# Tuning a nanobody against a RimI-like acetylase

Our starting design is a nanobody modelled against a bacterial ribosomal protein S18 acetylase RimI-like enzyme.

Target sequence: MIRPYKPADKEILLKIFNLNIPIFFDKNEIEDFEKYLDQNAQTYLTVEVDNTIVGGTGYYINEKDASGRITWIFFDPSYSGKGLGKQSVEHCLKILSKDKRVEKLIVITSQLTYKFFEKFYFNIHRIEKNYWGGGGGGGGGGGLDLYEMEMSNEEKSAADNHNSVPLINL

Starting nanobody: EVQLVESGGGLVQPGGSLRLSCAASGFTISSYAVSWVRQAPGKGLEWIGRIIPGGRIYYNPSLKSLVTISRDNSKNTLYLQMNSLRAEDTATYYCAREYSPYWPGFYWGQGTTVTVSS

Backbone model:
Amino acid sequence: MIRPYKPADKEILLKIFNLNIPIFFDKNEIEDFEKYLDQNAQTYLTVEVDNTIVGGTGYYINEKDASGRITWIFFDPSYSGKGLGKQSVEHCLKILSKDKRVEKLIVITSQLTYKFFEKFYFNIHRIEKNYWGGGGGGGGGGGLDLYEMEMSNEEKSAADNHNSVPLINL
Amino acid sequence: EVQLVESGGGLVQPGGSLRLSCAASGFTISSYAVSWVRQAPGKGLEWIGRIIPGGRIYYNPSLKSLVTISRDNSKNTLYLQMNSLRAEDTATYYCAREYSPYWPGFYWGQGTTVTVSS
């Protein structure tokens, strides 16, 4: 079941978020997620299985760049393989597709999960290698890369060949 | 409260060098992407360069031979070293912190003015 977030859910969601560190999120992101829940949770959604909170997903509309964003999607790892990610993305896409302010869809993910979003027709817009640091030096495992993915018309995939930076939206 | 305070601006002769500082408070400088941006009189914003939490630095290709960005985490400060300054480098220089990868937007400093003149 996907339902609106309530402040009473915060502690449980933060606990589940921590289960996804360091594999799916960098440790420094927990403060950003907590701030999001405190300030912008109007569109955050709690995901339940059998009356148990198992994760969450949210969406956000940024009117400055006319983007709809799927954000803070994560689940208790013990609930993997149950289609929760697919259901959550489909739910958010249904909402965002109906909003007239939304001209493009964006998700931020990592090298581990970007192919999941490709199934929903998101394409890689830019990659920032080892964005949060923590990539030790062994060359194999490092920290998380930032993958910004966009669902846009095929004529606007030009960013594939450019090292775009966030400041172009000033 | 997130704050960014630029300093080190002033009058400098053509060919000179200057180092600008961006002192951060209310956040750890190494936890967010932070940029240097400038605005010449009567012109739009021009991006100079950006450092991400992991330490990688990106430069505007037009400026990369003239500038060096560095970060001192122990002082919570970002620097912009500028060399071989020209009259067209006269501008107000800002540092700007991205909210996060998930939230587009910036916290801006108030800027420091650099004047390159004889």
């Amino acid at each position: 079941m996907i339902r609106p977030y309530k402040p009473a859910d915060k502690e449980i969601l933060l606990k589940i978020f921590n289960l996804n560190i360091p594999i799916f999120f960098d440790k420094n992101e927990i403060e950003d997620f907590e701030k999001y829940l405190d300030q912008n949770a109007q569109t955050y959604l709690t995901v339940e299985v059998d009356n148990t909170i198992v994760g969450g997903t949210g969406y956000y509309i940024n009117e400055k760049d006319a983007s709809g964003r799927i954000t803070w999607i994560f689940f208790d790892p013990s609930y993997s393989g149950k289609g929760l990610g697919k259901q959550s993305v489909e739910h958010c896409l249904k909402i965002l597709s109906k909003d007239k302010r939304v001209e493009k869809l964006i998700v931020i993910t990592s090298q581990l999960t970007y192919k999941f979003f490709e199934k929903f027709y998101f394409n890689i817009h830019r990659i920032e290698k080892n964005y949060w640091g923590g990539g030790g030096g062994g060359g194999g495992g490092g920290g998380l890369d930032l993958y910004e993915m966009e669902m846009s018309n095929e004529e606007k995939s030009a960013a594939d060949n450019h090292n775009s930076v966030p400041l172009i939206n000033l | 409260e997130v704050q960014l305070v630029e300093s080190g601006g002033g009058l400098v002769q053509p060919g000179g060098s200057l180092r600008l500082s961006c002192a951060a408070s209310g956040f750890t400088i190494s936890s967010y992407a932070v940029s240097w941006v400038r605005q010449a009189p009567g012109k739009g914003l021009e991006w100079i360069g950006r450092i991400i939490p992991g330490g990688r630095i990106y430069y505007n290709p037009s400026l990369k031979s003239l500038v060096t960005i560095s970060r001192d985490n122990s002082k919570n400060t970002l620097y912009l070293q500028m060399n071989s300054l020209r009259a067209e480098d006269t501008a107000t220089y800002y540092c700007a912190r991205e909210y996060s990868p998930y939230w587009p937007g910036f916290y801006w400093g108030q800027g420091t003015t650099v004047t390159v003149s004889s």

Residues are numbered sequentially along each chain, without an antibody numbering scheme. The nanobody's CDR3 loop lays Pro101, Tyr102, Trp103 and Pro104 across a target surface rich in aromatic rings. CDR2 gathers around target Tyr131, while CDR1 reaches target Asp32.

All structures here are computed, and every effect on binding reflects how a prediction model scored the interface, with nothing measured. Each mutant is built from and compared with the best design so far, the current lead.

## 1. G54L

Binder Gly54, in CDR2, shares a backbone-to-backbone hydrogen bond with target Tyr131. Changing it to leucine brings a large predicted loss. The model can no longer place the nanobody reliably, perhaps because this close approach needs glycine's small size or backbone freedom.

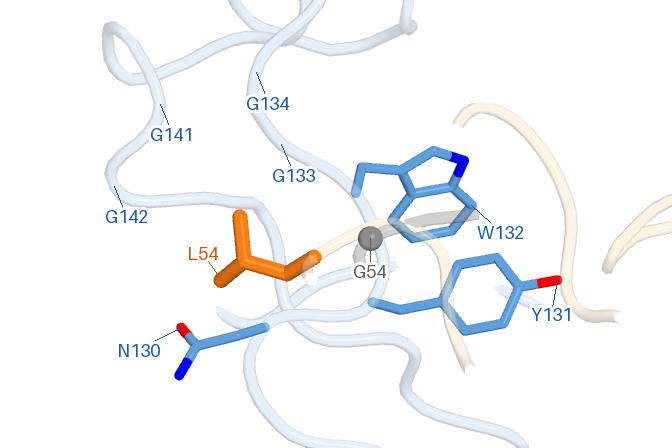
G54L near target Asn130, Tyr131 and Trp132, with the old side chain gray, the new one orange and target residues blue. Only one of the repeated predictions is pictured each time, with dashes for its possible hydrogen bonds; the description keeps to bonds found in a majority of the models.

## 2. Y32H and Y99F

In CDR1, Tyr32 hydrogen-bonds to target Asp32, while CDR3's Tyr99 has no lasting contact. The double mutant is superior by the score and becomes the current lead. His32 keeps the bond and also rests against Asp32, whereas Phe99 remains unengaged. That suggests a snugger histidine fit, though this pair cannot separate the contributions.

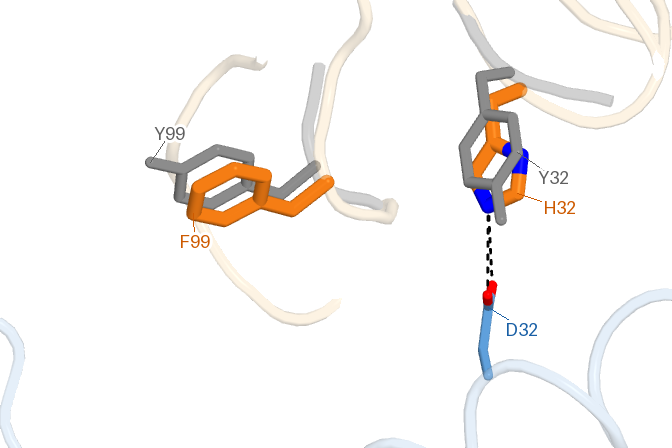
Y32H and Y99F, shown with target Asp32.

## 3. R50Y and P104E

CDR2's Arg50 forms a salt bridge with target Glu128, close to the like-charged Arg126. CDR3's Pro104 leans on target Tyr60 and Arg69. Predicted binding is weaker, so neither change is kept.

Tyr50 finds no stable partner, although binder Tyr58 now meets Glu128. Glu104 hydrogen-bonds to target Asn62 and pairs with target Lys64. Losing the original salt bridge may outweigh these additions.

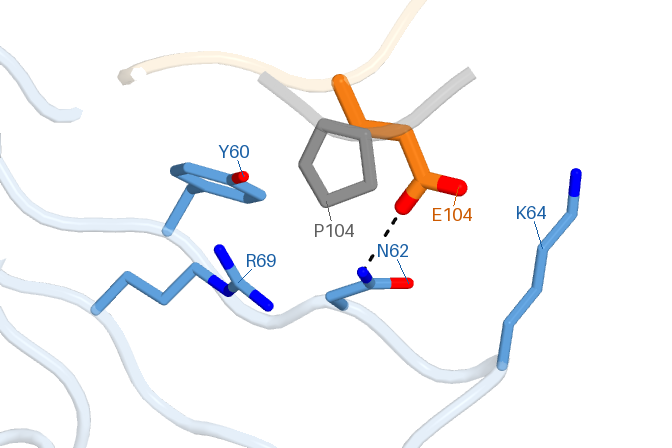
P104E among target Tyr60, Asn62, Lys64 and Arg69.

## 4. P101W

Pro101 of CDR3 nestles against target Tyr131 and Leu146. Tryptophan here is expected to hurt badly and is dropped. No dependable binding arrangement emerges, plausibly because the bulky indole cannot fit where proline did.

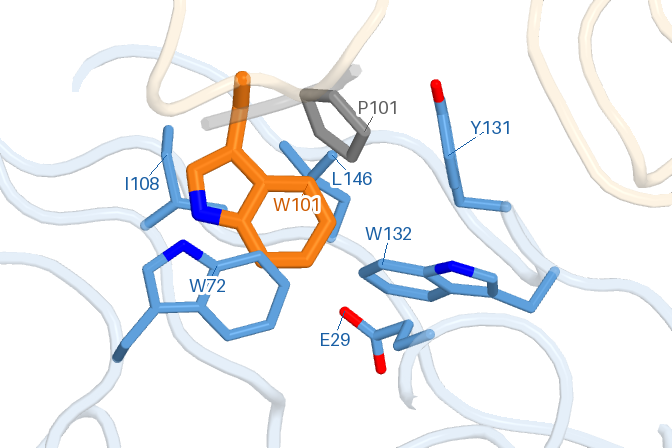
P101W with target Trp72, Tyr131, Trp132 and Leu146.

## 5. Y102H

Tyr102, in CDR3, hydrogen-bonds to target Glu29, lies against Glu29, Trp72 and Ile108, and makes a backbone hydrogen bond to Tyr60. Histidine gives a predicted gain and joins the current lead. It retains the Glu29 bond and the packing with Trp72 and Ile108, so a smaller polar ring may do the same job with less crowding.

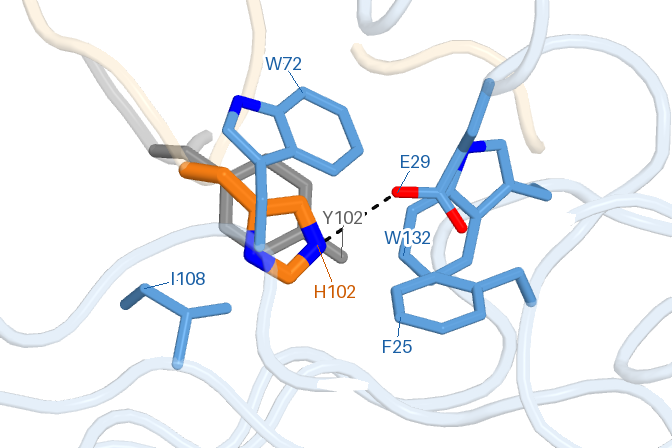
Y102H surrounded by target Phe25, Glu29, Trp72 and Ile108.

## 6. I52F

CDR2's Ile52 sits against target Tyr131. With phenylalanine, predicted binding is about the same, and isoleucine stays. Phe52 touches both Tyr131 and target Glu128, which binder Tyr58 also reaches, but binder Arg50 loses its salt bridge. These effects may cancel.

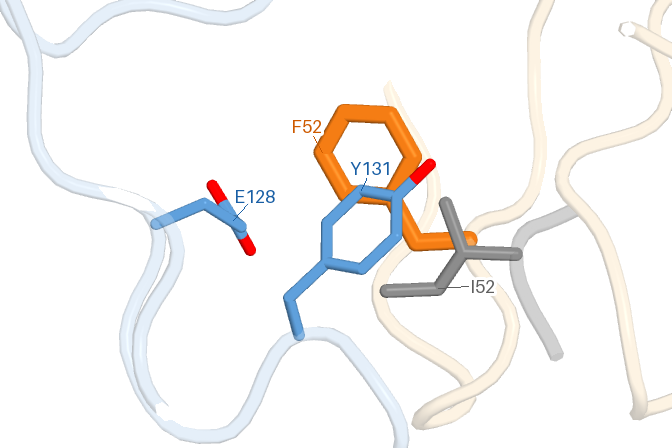
I52F beside target Glu128 and Tyr131.

## 7. E98W

Glu98 in CDR3 only grazes target Tyr131. Tryptophan is predicted to destabilize the complex and is left out. Its own contact is just as marginal, while binder Tyr58 gains packing with target Glu128. The contacts do not explain the loss.

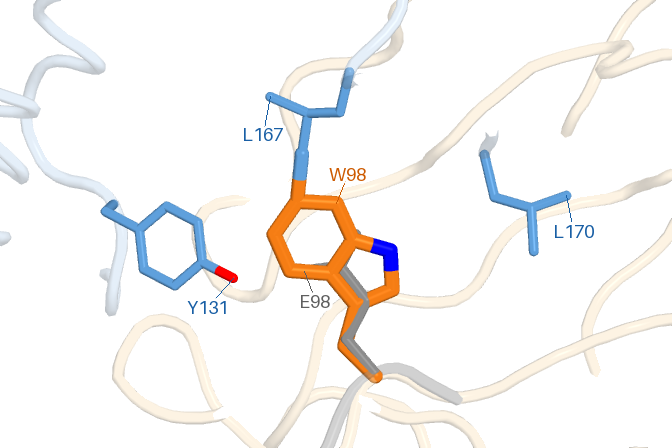
E98W with target Tyr131, Leu167 and Leu170.

## 8. I52H

This change puts histidine where binder Ile52 meets target Tyr131. The mutant is level by the score, leaving the current lead in place. His52 preserves that packing, suggesting that several side-chain shapes can support the target ring.

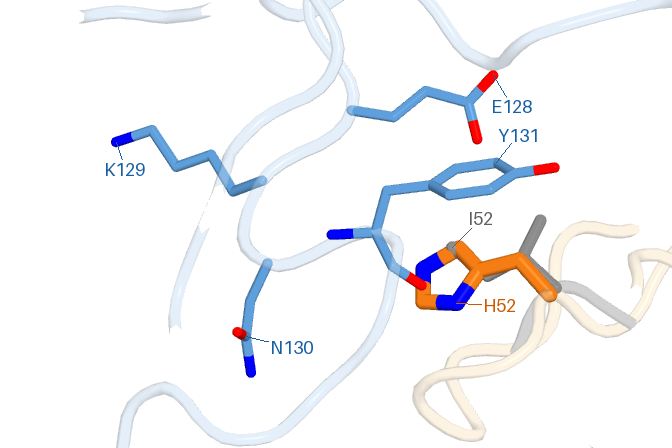
I52H alongside the target stretch from Glu128 to Tyr131.

## 9. P101N

In the current lead, Pro101 contacts target Tyr131, Trp132 and Leu146. Predicted binding is far weaker with asparagine, so proline remains. Asn101 adds a hydrogen bond to Tyr131 and still touches Leu146, but loses Trp132. A polar bond apparently cannot replace proline's compact nonpolar ring or its restraint on the loop.

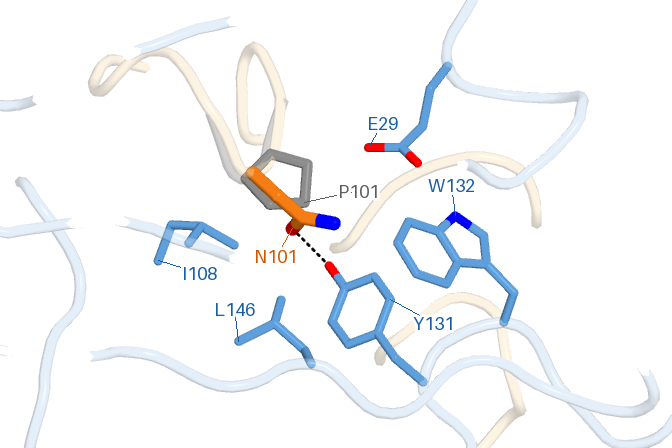
P101N near target Tyr131, Trp132 and Leu146.

## 10. P53G and S100T

CDR2's Pro53 rests on target Tyr131 and Trp132, and CDR3's Ser100 on target Asp32 and Trp72. Together the changes are predicted to be neutral and are not adopted.

Thr100 keeps serine's contacts. Gly53 trades packing for a backbone bond to Tyr131, and binder Gly54 shifts its bond to target Asn130. Binder Ala33 and Glu98 also engage Tyr131, possibly compensating for the missing proline.

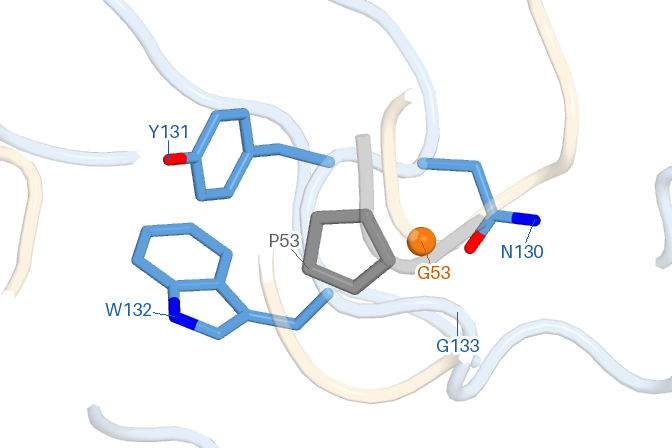
P53G beside target Asn130, Tyr131, Trp132 and Gly133.

## 11. R56N and P104E

Arg56 in CDR2 has no consistent partner, while binder Pro104 touches target Tyr60, Asn62 and Arg69. This pair is predicted to stabilize the complex, and both changes carry forward.

Asn56 hydrogen-bonds to the backbone of target Lys129. Glu104 bonds to Tyr60 and Asn62 and forms a salt bridge with Arg69, despite target Asp65 nearby. Binder His102 also gains target Phe25, and framework Trp108 gains target Leu170. Either change could be responsible, but the contrast with mutant 3 casts suspicion on R50Y there.

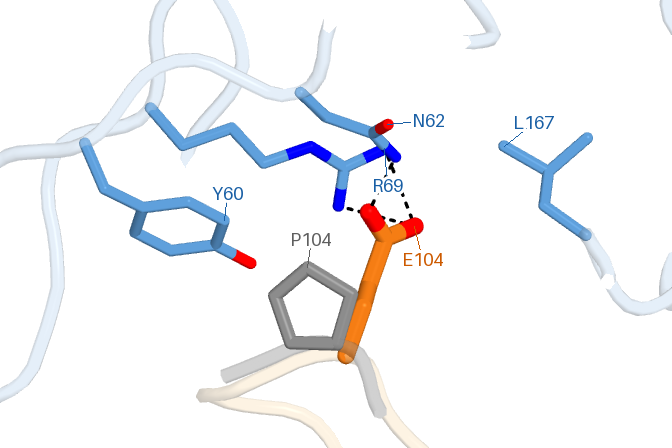
P104E with target Tyr60, Asn62, Arg69 and Leu167.

## 12. R50A and W103S

Binder Arg50 pairs with target Glu128, and CDR3's Trp103 covers target Tyr36, Asn40 and Tyr60. Shrinking both yields a predicted loss, and the current lead stands.

Ala50 touches target Leu167 and Ser103 hydrogen-bonds to target Trp72. Binder Asn56 and Tyr58 pick up Glu128, while binder Glu104 loses its bond to target Asn62. The new bonds probably cannot repay the lost salt bridge and aromatic packing.

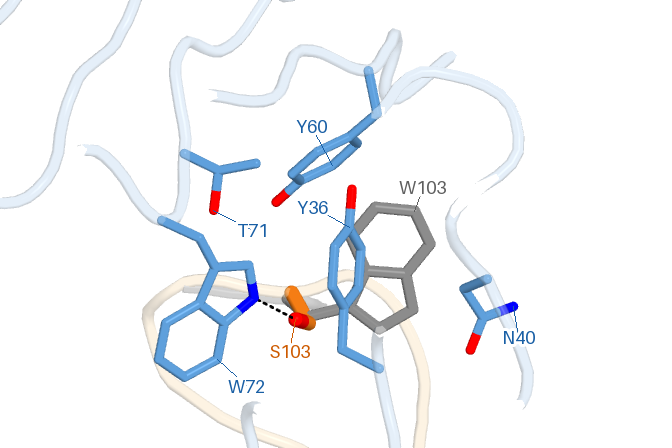
W103S among target Tyr36, Asn40, Tyr60 and Trp72.

## 13. W103F

Here binder Trp103, against target Tyr36, Asn40 and Tyr60, changes alone. Predicted binding is stronger, making this the current lead. Phe103 holds the same partners. Binder Phe99 now reaches Tyr36 and binder Glu98 bonds to target Tyr131, although binder Glu104 loses packing with target Arg69. The smaller ring may let the loop settle more closely.

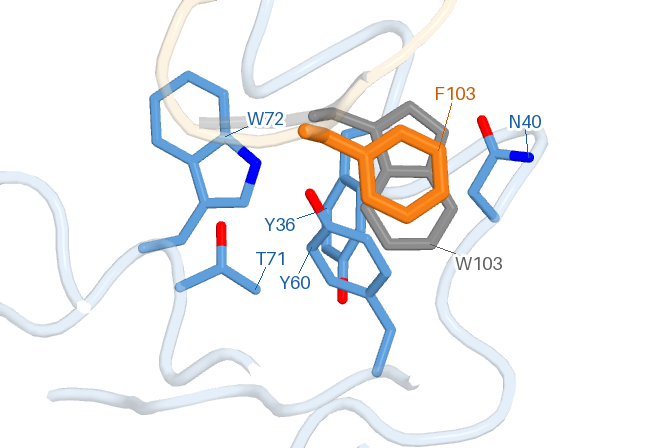
W103F facing target Tyr36, Asn40 and Tyr60.

## 14. H32Y

Binder His32, which touches and hydrogen-bonds to target Asp32, reverts to tyrosine. The mutant is inferior by the score, so histidine stays. Tyr32 keeps both interactions, but binder Phe99 loses target Lys35 and Tyr36, and binder Ser100 loses target Trp72. The longer side chain seems to disturb the neighbouring CDR3.

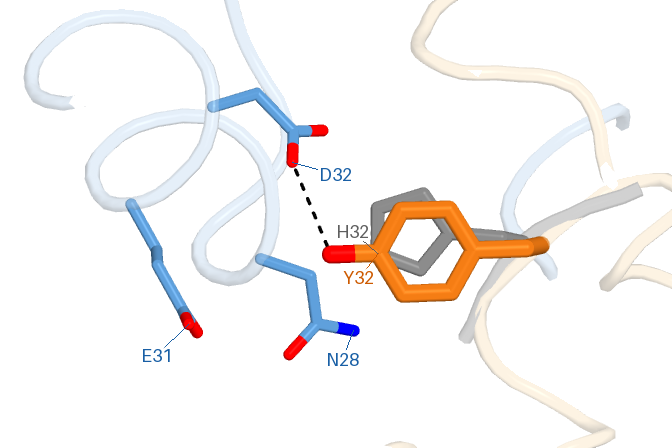
H32Y near target Asn28, Glu31 and Asp32.

## 15. H102Y

Binder His102 lies among target Phe25, Trp72 and Ile108, bonding to Glu29 and, through the backbone, Thr71. Restoring tyrosine causes a large predicted loss and is rejected. Tyr102 lacks the Phe25 and Thr71 contacts, binder Glu98 loses its bond, and binder Phe99 loses its packing. As mutant 5 suggested, tyrosine may be too large for the best fit.

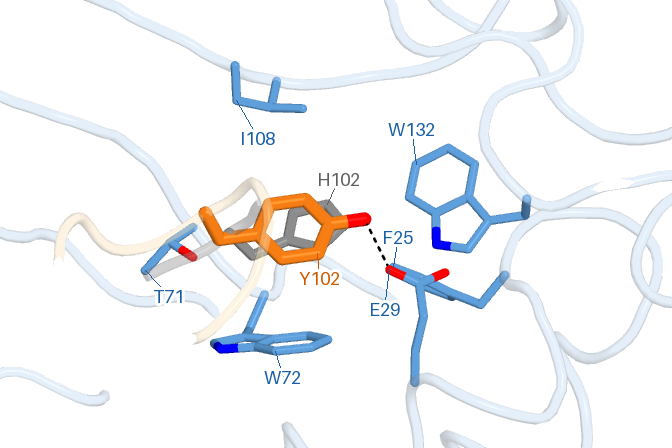
H102Y with target Phe25, Glu29, Thr71, Trp72 and Ile108.

## 16. Y58F and F103M

CDR2's Tyr58 rests on target Pro166, and binder Phe103 on target Tyr36, Asn40 and Tyr60. These changes are expected to hurt greatly, and neither is retained.

Phe58 merely brushes target Glu128. Met103 exchanges Asn40 for target Thr71, and binder Glu98 and Phe99 again lose contacts. Flexible methionine may brace the loop less well than a ring, though the missing hydroxyl at 58 could also matter.

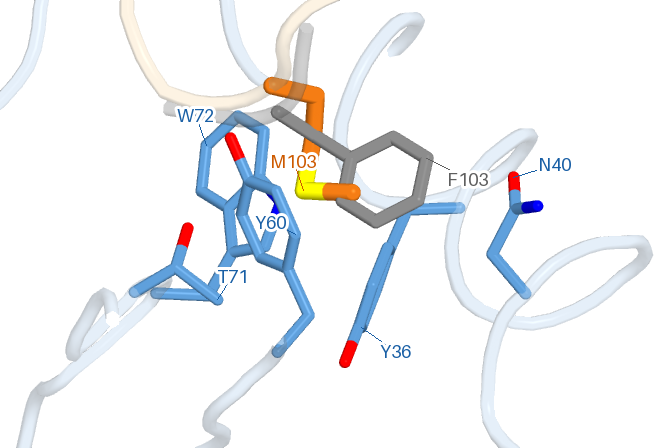
F103M among target Tyr36, Asn40, Tyr60 and Thr71.

## 17. Y59F

Tyr59 of CDR2 makes only glancing contact with target Val165. Removing its hydroxyl leaves predicted binding essentially unchanged, and tyrosine is kept. Phe59 has no persistent contact, as befits a peripheral position.

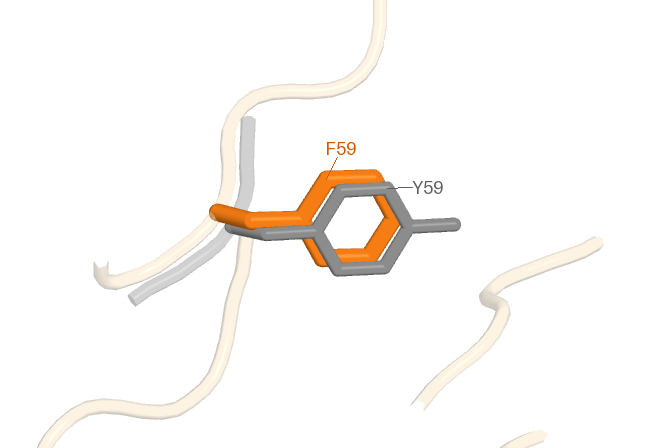
Y59F, with no target residue near enough to draw.

## 18. G54D and S100R

Binder Gly54 bonds backbone to backbone with target Tyr131, while binder Ser100 fits against target Asp32 and Trp72. This mutant is far inferior by the score and is discarded. Its placement is too uncertain to read contacts from. Losing glycine could suffice, as in mutant 1, but arginine may also crowd its site.

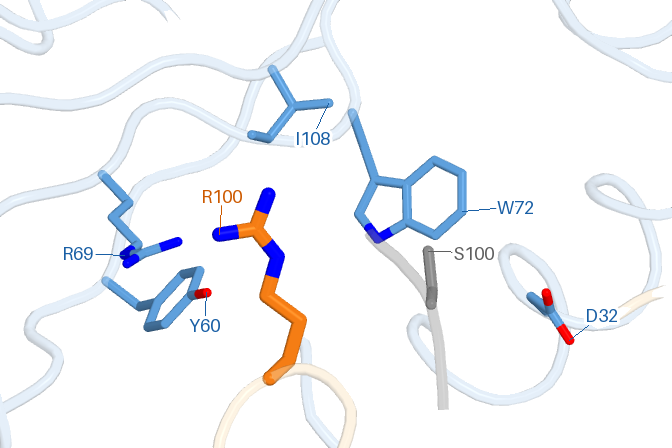
S100R laid onto the earlier design's pose, with target Asp32, Tyr60, Arg69 and Trp72.

## The final design

The best design is mutant 13, which carries Y32H, R56N, Y99F, Y102H, W103F and P104E. Its predicted binding is far stronger than the starting nanobody's, and its interface is modelled with confidence.

Final sequence: EVQLVESGGGLVQPGGSLRLSCAASGFTISSHAVSWVRQAPGKGLEWIGRIIPGGNIYYNPSLKSLVTISRDNSKNTLYLQMNSLRAEDTATYYCAREFSPHFEGFYWGQGTTVTVSS

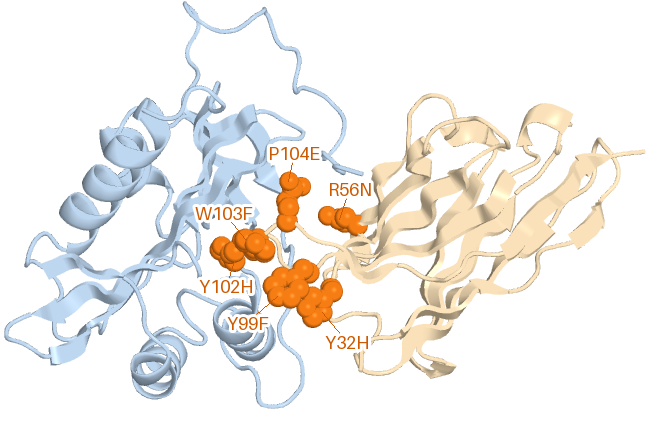
The whole final complex, with the target pale blue, the binder pale orange and side chains that differ from the start as orange spheres.

## What this target wants

The predictions favor a CDR3 built from compact rings: proline at 101 against target Tyr131, Trp132 and Leu146, histidine at 102 bonding to target Glu29, and phenylalanine at 103 against target Tyr36 and Tyr60. In CDR1, they prefer histidine to tyrosine at 32, facing target Asp32.

Around that core, they favor keeping binder Gly54 for its backbone bond. They also support binder Arg50 opposite target Glu128, Asn56 by the backbone of target Lys129, and Glu104 opposite target Arg69, although those positions were only changed in pairs. Nanobody framework residues Val37, Leu45, Trp47 and Trp108 cradle the target's C-terminal tail but were never varied.

Binder positions 52 and 59 appear tolerant. The changes to avoid are adding a side chain at 54, replacing proline at 101, enlarging 98 or 102, and probably giving up the ring at 103. On this surface, the predictions tend to reward a close fit over extra bulk or extra hydrogen bonds.